# Fitting a nanobody loop into an NTF2-family pocket

A pocket lined with both greasy and polar side chains poses a chemical problem: a binder has to cover the hydrophobic walls without leaving the polar groups stripped of water and unpaired. Here the pocket belongs to a nuclear transport factor 2 (NTF2) family protein from Cytophagales, and the binder is a 118-residue nanobody.

Target sequence: MKLLLLVATTTLLSLLARPARAQNPTPEQLVQQQVDGWNAHDAAAFAAPYADTTALYIYPNQVLKRFKTHDDLQAYYASLFKANPRLHCEVANKMVLKNTVILHEKITGLANRPDSQSLVIYRVEQGKIVSVRFVLD

Starting nanobody: EVQLQESGGGLVQAGGSLRLSCAASGSIDIFDLMGWYRQAPGKQREVVAVINKDGRTKYVDSVKGRFTISRDNAKNTVYLQMNSLKPEDTAVYYCNVRPLDPKVPDEWGKGTLVTVSS

The two are predicted to dock like this:
Amino acid sequence: MKLLLLVATTTLLSLLARPARAQNPTPEQLVQQQVDGWNAHDAAAFAAPYADTTALYIYPNQVLKRFKTHDDLQAYYASLFKANPRLHCEVANKMVLKNTVILHEKITGLANRPDSQSLVIYRVEQGKIVSVRFVLD
Amino acid sequence: EVQLQESGGGLVQAGGSLRLSCAASGSIDIFDLMGWYRQAPGKQREVVAVINKDGRTKYVDSVKGRFTISRDNAKNTVYLQMNSLKPEDTAVYYCNVRPLDPKVPDEWGKGTLVTVSS
Repeated sequence: MKLLLLVATTTLLSLLARPARAQNPTPEQLVQQQVDGWNAHDAAAFAAPYADTTALYIYPNQVLKRFKTHDDLQAYYASLFKANPRLHCEVANKMVLKNTVILHEKITGLANRPDSQSLVIYRVEQGKIVSVRFVLD
Repeated sequence: EVQLQESGGGLVQAGGSLRLSCAASGSIDIFDLMGWYRQAPGKQREVVAVINKDGRTKYVDSVKGRFTISRDNAKNTVYLQMNSLKPEDTAVYYCNVRPLDPKVPDEWGKGTLVTVSS
């Protein structure tokens, strides 16, 4: 009786707590997912909305990094979060147009580095972030 | 992708000098910190000298007064002037650049060998 009740409540809570899936997340939702992952210091959650071969640029087109695999991307940010336990990204402003999301990001909590700000341009294709362009001061 | 090309390594006698150069394939004014690291055989990679965007420098104690780091933004190049070289300075020297935005990974050069003979 008590064990069956615990199993039923656990199963029901699991069904009610299922993450939103089976629908296509919007470009804004994908970009928010990686912000949430960053602030949770969760590399898997941060990396999940990224494509397998994401490229990072300085605006407009200076290539900074091309991640060769999704695992390389996830491993890099796992190391970054581990080294910076107070890391935080504040989104001060957001603009969305179709497959393009632009965030004004303020990053704090870096060990041995000053706080930073950027306008960050995210491009979404086929339900994944495929490129990130940084507009630096 | 930003690529770093080190040059200026080689064999030199103790007391000699070398100048290392690290040329970037793009603008370096986007980097918060640039520097030289070295790895001797069987040892961990260690910082040698760093220079920030404002031109402030830091050195490991063992090279203070002998090594000078500088940067030339017009040439997208970071330099390490190494004077009064000692056999214990023998190592592979690596250039590193750290972008202003922490979402962008550091980049490393492939390294240049410095051998100081006694």

All the structures and binding effects are computed estimates that experiments would have to confirm. Numbering runs sequentially along each chain and follows no antibody scheme.

In the starting model, CDR3 supplies most of the interface, with further contacts from CDR1 and the N-terminus. Each mutant is compared with the parent sequence, meaning the best design up to that point.

## Pro102→Phe

Pro102, in CDR3, rests against target Trp38, Ile107 and Leu110. If it becomes phenylalanine, the nanobody is predicted to bind worse, so proline stays. The model finds no reliable placement for the mutant; perhaps the aromatic ring is too bulky here.

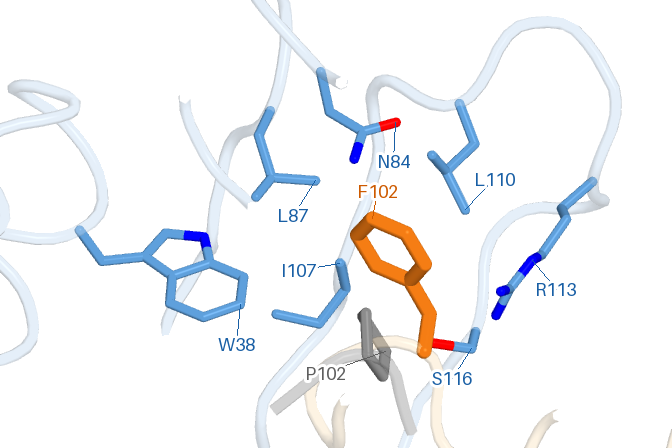
Pro102→Phe near target Trp38, Ile107 and Leu110, with the old side chain gray, the new one orange and target residues blue. Each close-up shows one of several predicted models, with close polar atoms joined by dashes; the discussion ignores those that don't recur across predictions.

## Leu100→Phe

Leu100 of CDR3 touches target Leu136, and its backbone hydrogen-bonds to Arg113. The sequence containing phenylalanine is predicted to bind more tightly and becomes the parent sequence. The ring spans target Ile58, Phe134 and Leu136. That wider hydrophobic coverage probably outweighs the hydrogen bonds lost here and at binder Lys103.

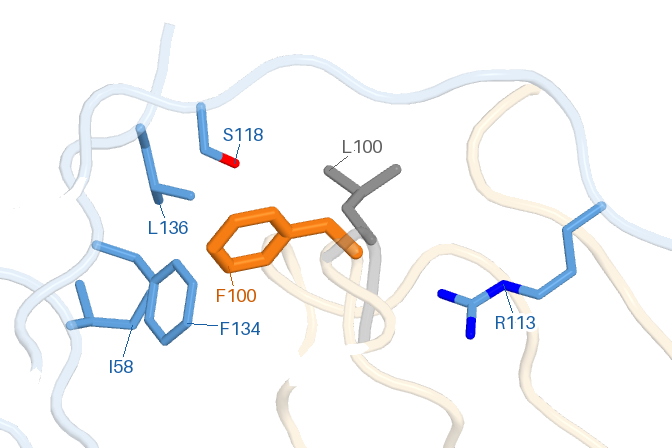
Leu100→Phe with target Ile58, Arg113, Phe134 and Leu136.

## Pro102→Asp

Pro102 still lies against target Trp38, Ile107 and Leu110, now with a backbone hydrogen bond to Tyr76. The aspartate mutant is expected to bind far less avidly than the parent sequence and is dropped. No trustworthy pose emerges, but burying a carboxylate among these nonpolar groups would plausibly be expensive.

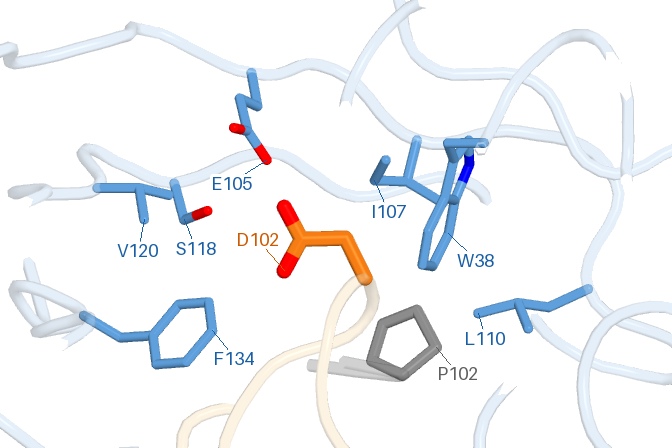
Pro102→Asp with target Trp38, Glu105, Ile107 and Leu110.

## Phe100→Tyr

This edit adds a hydroxyl to the ring that covers target Ile58, Phe134 and Leu136. The prediction is reduced binding, so phenylalanine stays. Tyrosine keeps Leu136, meets target Ser116 and restores the backbone bond to Arg113, but leaves Ile58 and Phe134. The hydroxyl may steer the ring off the hydrophobic patch.

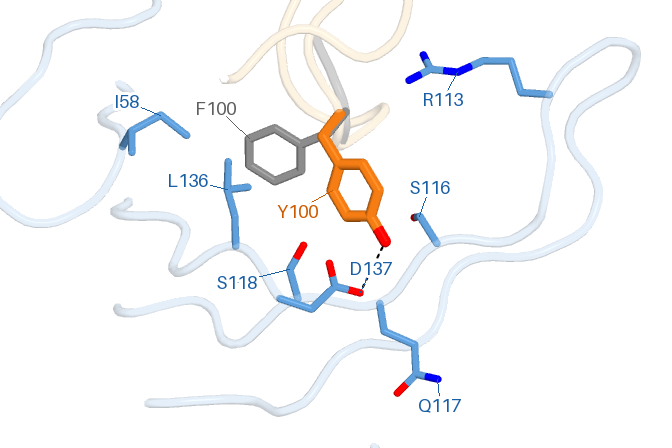
Phe100→Tyr with target Ile58, Arg113, Ser116 and Leu136.

## Arg98→Trp

Arg98, early in CDR3, lies against target Arg113, bringing like charges together. With tryptophan, computed binding comes out stronger than for the parent sequence, and the edit is carried forward. The indole keeps the Arg113 contact and also reaches target Leu80. Relief of repulsion and added nonpolar contact probably both help, and an aromatic face is a good neighbor for a guanidinium group.

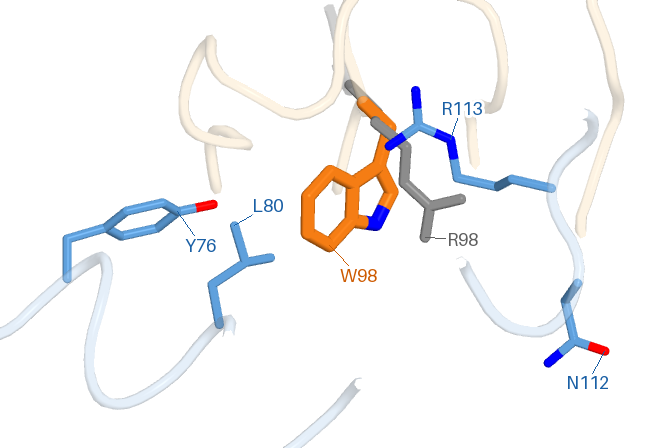
Arg98→Trp with target Tyr76, Leu80 and Arg113.

## Ser27→Val, Phe100→Arg and Val104→Leu

Ser27 in CDR1 has no persistent partner. In CDR3, Phe100 touches target Ile58, Leu64, Phe134 and Leu136, while Val104 touches Leu64 and Phe134. If all three edits are made, the nanobody is predicted to bind better, and this becomes the parent sequence.

Val27 meets target Ile58 and Gln62, Leu104 adds target Leu56, and Arg100 trades the ring's contacts for a hydrogen bond to the backbone of target Asp137. Binder Val2 also regains its backbone pairing with target Val63. New packing may compensate for the lost ring, but no single edit can take the credit.

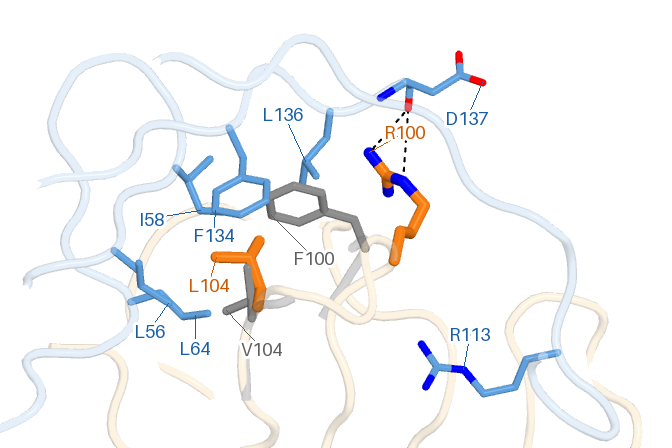
Phe100→Arg and Val104→Leu with target Leu56, Leu64, Phe134 and Asp137.

## Trp98→Arg, Leu104→Phe and Pro105→Leu

Trp98 contacts target Leu80 and Arg113, and Leu104 contacts target Leu56, Leu64 and Phe134. Next along CDR3, Pro105 nestles among target Leu56, Lys65, Phe67 and Tyr76. The sequence containing these edits is predicted to bind far more loosely and is set aside.

The nanobody shifts, with Phe104 reaching target Ile58 and Leu136, and Leu105 moving toward target Ser79 and Leu80. Binder Val2 loses its backbone pairing, and binder Asp32 its salt bridge to target Arg113. Extra bulk and renewed repulsion at Arg98 could both contribute.

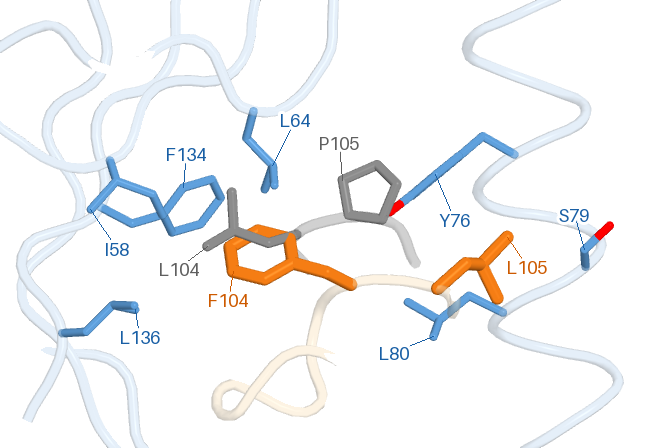
Leu104→Phe and Pro105→Leu with target Leu64, Tyr76, Leu80 and Phe134.

## Lys103→Leu

Lys103 of CDR3 runs past target Trp38 and Phe134, forms a salt bridge with Glu105 and hydrogen-bonds to Gln34 and Tyr122; its backbone bonds to target Tyr77. The leucine mutant is expected to bind far less avidly, so lysine stays. The model cannot settle on a pose. Leucine offers hydrocarbon but no amine, presumably leaving the pocket's polar groups unsatisfied.

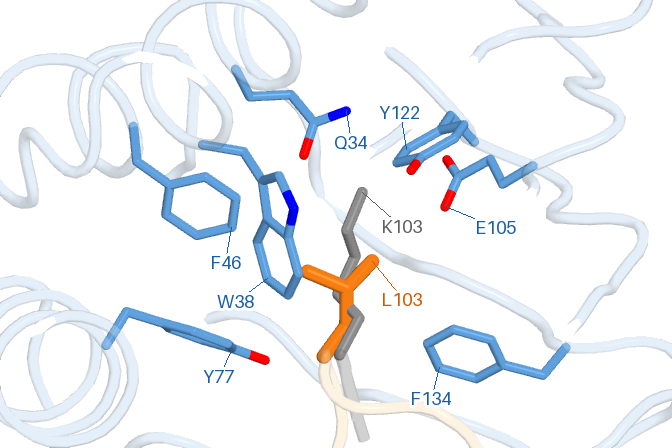
Lys103→Leu with target Gln34, Trp38, Glu105 and Tyr122.

## Pro105→Trp

Here an indole replaces the proline ring that sits among target Leu56, Lys65, Phe67 and Tyr76. The prediction is sharply reduced binding, and proline is kept. Tryptophan loses Leu56 but adds target Asp72, Leu73 and Tyr77, hydrogen-bonding to the last. These contacts do not explain the loss; proline may be holding the loop in shape.

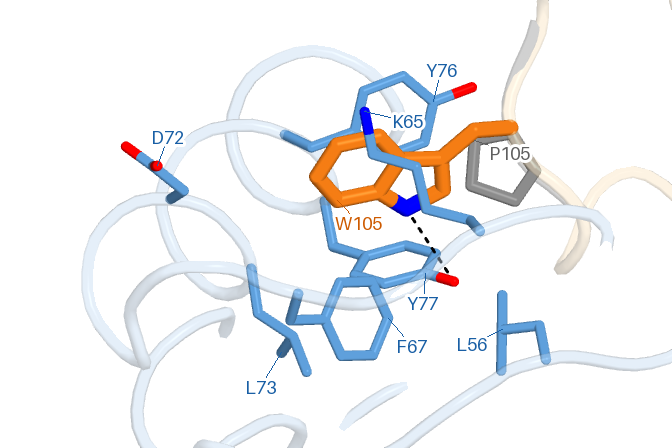
Pro105→Trp with target Phe67, Asp72, Leu73, Tyr76 and Tyr77.

## Lys103→Arg

This edit keeps the positive charge that Lys103 presents to target Glu105, Gln34 and Tyr122. With arginine, computed binding comes out far weaker, and the parent sequence stands. There is no dependable pose to inspect. Charge alone seems insufficient, and the broad, flat guanidinium may not fit where the compact amine does.

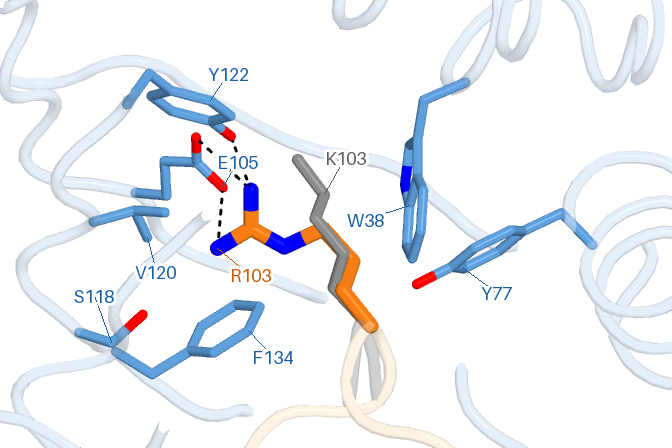
Lys103→Arg with target Trp38, Glu105, Tyr122 and Phe134.

## Pro102→Ile

In this parent sequence, Pro102 touches target Ile107 and Leu110. If it becomes isoleucine, the nanobody is predicted to bind about equally well, and the edit is not adopted. Isoleucine keeps those neighbors and adds target Trp38 and Ser116, with a backbone hydrogen bond to the serine. A modest aliphatic side chain apparently suffices here.

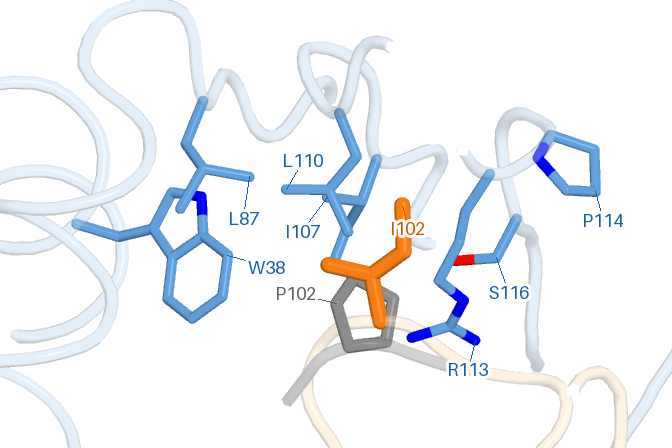
Pro102→Ile with target Trp38, Ile107, Leu110 and Ser116.

## Arg100→Val

Arg100 hydrogen-bonds to the backbone of target Asp137. The sequence containing valine is predicted to bind with essentially unchanged tightness, so arginine remains. Valine gives up the bond and leans on target Leu136, which looks like an even trade and suggests that the charge is dispensable.

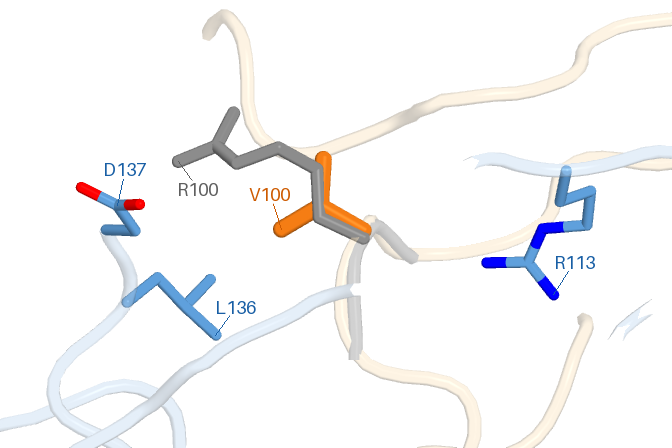
Arg100→Val with target Arg113, Leu136 and Asp137.

## Asp32→Leu

Asp32 in CDR1 forms a salt bridge with target Arg113 and touches Pro114. The leucine mutant is expected to bind far less avidly than the parent sequence and is discarded. Leucine only grazes target Leu136 and Asp137, and binder Val2 and Ile30 lose contacts. Binder Asp106 now pairs with Arg113, but apparently cannot replace a bridge that may help position the whole nanobody.

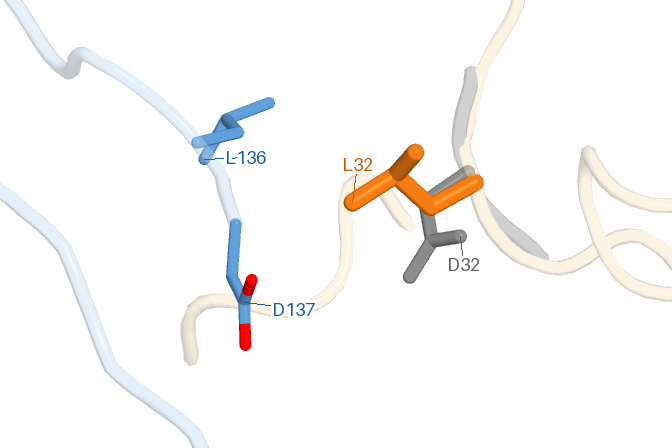
Asp32→Leu with target Leu136 and Asp137, the old binder laid onto the new pose.

## Trp98→Arg, Arg100→Gln and Pro105→Ile

Trp98 lies on target Leu80 and Arg113, Arg100 bonds to target Asp137, and Pro105 sits by target Phe67 and Tyr76. For these edits together, the prediction is greatly reduced binding, and none is kept. No convincing complex forms in the model. Earlier mutants cast suspicion on the restored arginine and the missing proline, though their effects are not separated here.

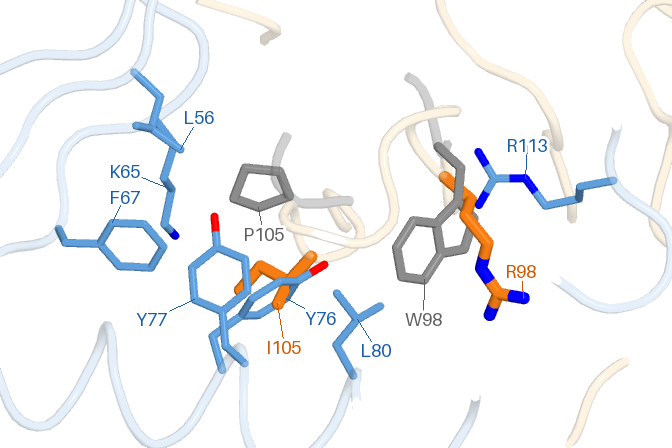
Pro105→Ile and Trp98→Arg, laid onto the earlier design's pose, with target Phe67, Tyr76, Leu80 and Arg113.

## Arg100→Ser, Leu104→Phe and Pro105→Leu

Arg100 reaches target Asp137, while Leu104 and Pro105 together cover a target surface that includes Leu56, Leu64, Phe67 and Phe134. With these edits, computed binding comes out far weaker, and the parent sequence stands. The pose is uncertain. Since Trp98 is intact and position 100 tolerates valine, the changes at 104 and 105 are the likelier causes.

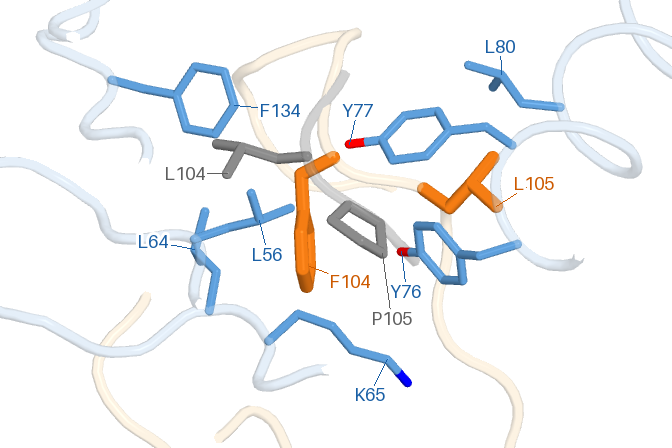
Leu104→Phe and Pro105→Leu with target Leu56, Leu64, Tyr76 and Phe134.

## Lys103→Val

Lys103 extends past target Trp38 and Phe134 to Glu105. If it is shortened to valine, the nanobody is predicted to bind far worse, so lysine is retained. As with leucine and arginine, no reliable pose results, which suggests that the site needs lysine's reach, charge and small tip together.

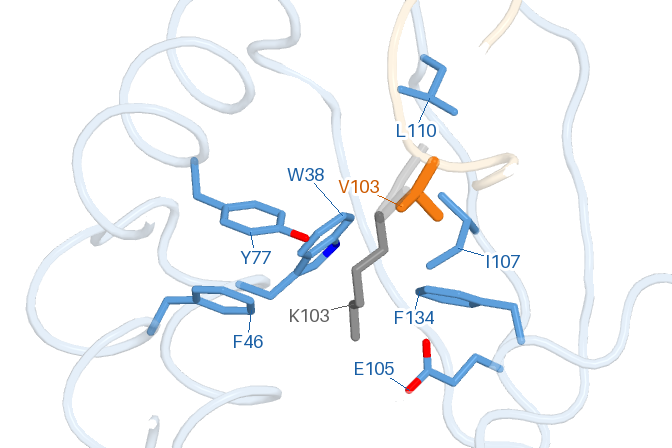
Lys103→Val with target Trp38, Tyr77, Glu105 and Phe134.

## Lys58→Arg, Asp101→Ala and Pro102→Ile

Lys58 in CDR2 just brushes target Asn112. In CDR3, Asp101 hydrogen-bonds to target Ser118 and touches Phe134, and Pro102 meets target Ile107 and Leu110. The sequence containing these edits is predicted to bind far more loosely and is dropped.

Arg58 finds no lasting partner, Ile102 again reaches target Ser116, and Ala101 keeps Phe134 but loses the hydrogen bond. Because Pro102→Ile alone is about neutral and position 58 is peripheral, Asp101→Ala is the main suspect, although it is not tested alone.

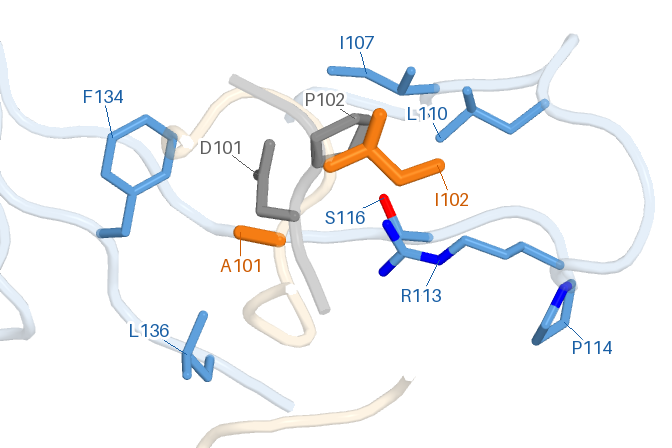
Pro102→Ile and Asp101→Ala with target Ile107, Leu110, Ser116 and Phe134.

## Val27→Ser, Leu33→Phe and Trp98→His

Val27 touches target Ile58 and Gln62, Leu33 of CDR1 skims target Arg113, and Trp98 contacts target Leu80 and Arg113. This mutant is expected to bind far less avidly than the parent sequence and is not kept.

Ser27 disengages, Phe33 settles against target Arg113 and Pro114, and His98 hydrogen-bonds to Arg113 but no longer reaches Leu80. Binder Asp32 loses its salt bridge, possibly displaced by the neighboring ring. That loss and the reduced hydrophobic contact at 27 and 98 may all matter.

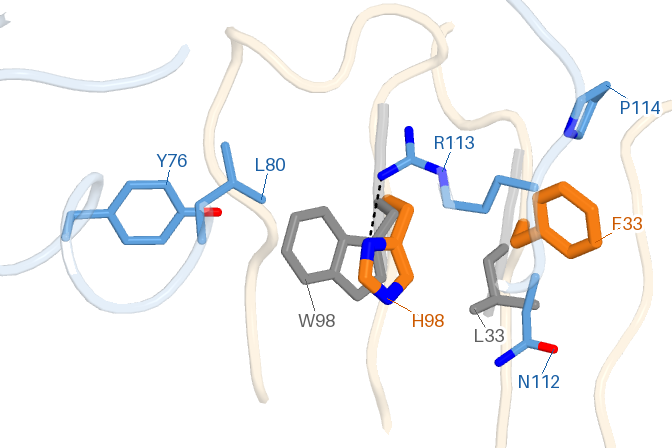
Trp98→His and Leu33→Phe with target Leu80, Arg113 and Pro114.

## The resulting design and what the target wants

The best design overall carries Ser27→Val, Arg98→Trp, Leu100→Arg (by way of phenylalanine) and Val104→Leu. It is predicted to bind far better than the starting nanobody, and its interface is modelled with confidence.

Final nanobody: EVQLQESGGGLVQAGGSLRLSCAASGVIDIFDLMGWYRQAPGKQREVVAVINKDGRTKYVDSVKGRFTISRDNAKNTVYLQMNSLKPEDTAVYYCNVWPRDPKLPDEWGKGTLVTVSS

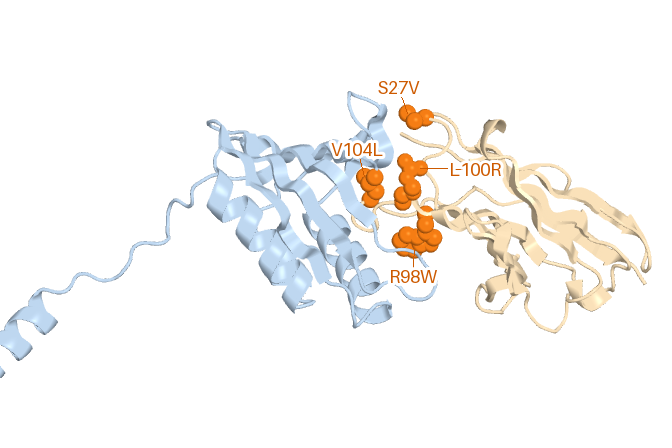
The whole final complex, with the target pale blue, the binder pale orange and the side chains that differ from the start as orange spheres.

The predictions favor a CDR3 anchored by Lys103, whose amine meets target Glu105, Gln34 and Tyr122. Around it they favor proline or isoleucine at 102, proline at 105 and probably Asp101 for its hydrogen bond. Target Arg113 is best served by an acid at binder position 32 and tryptophan at 98. Binder Val27 and Leu104 add hydrophobic contact, though their support comes only from combined edits. Position 100 is more permissive: phenylalanine beats leucine and tyrosine in the early background, and valine matches arginine in the later one.

The changes to avoid, on these predictions, are replacing Lys103, even with arginine, putting an acid or an aromatic ring at 102, enlarging Pro105, facing target Arg113 with a positive charge at 98, and breaking its salt bridge with binder Asp32.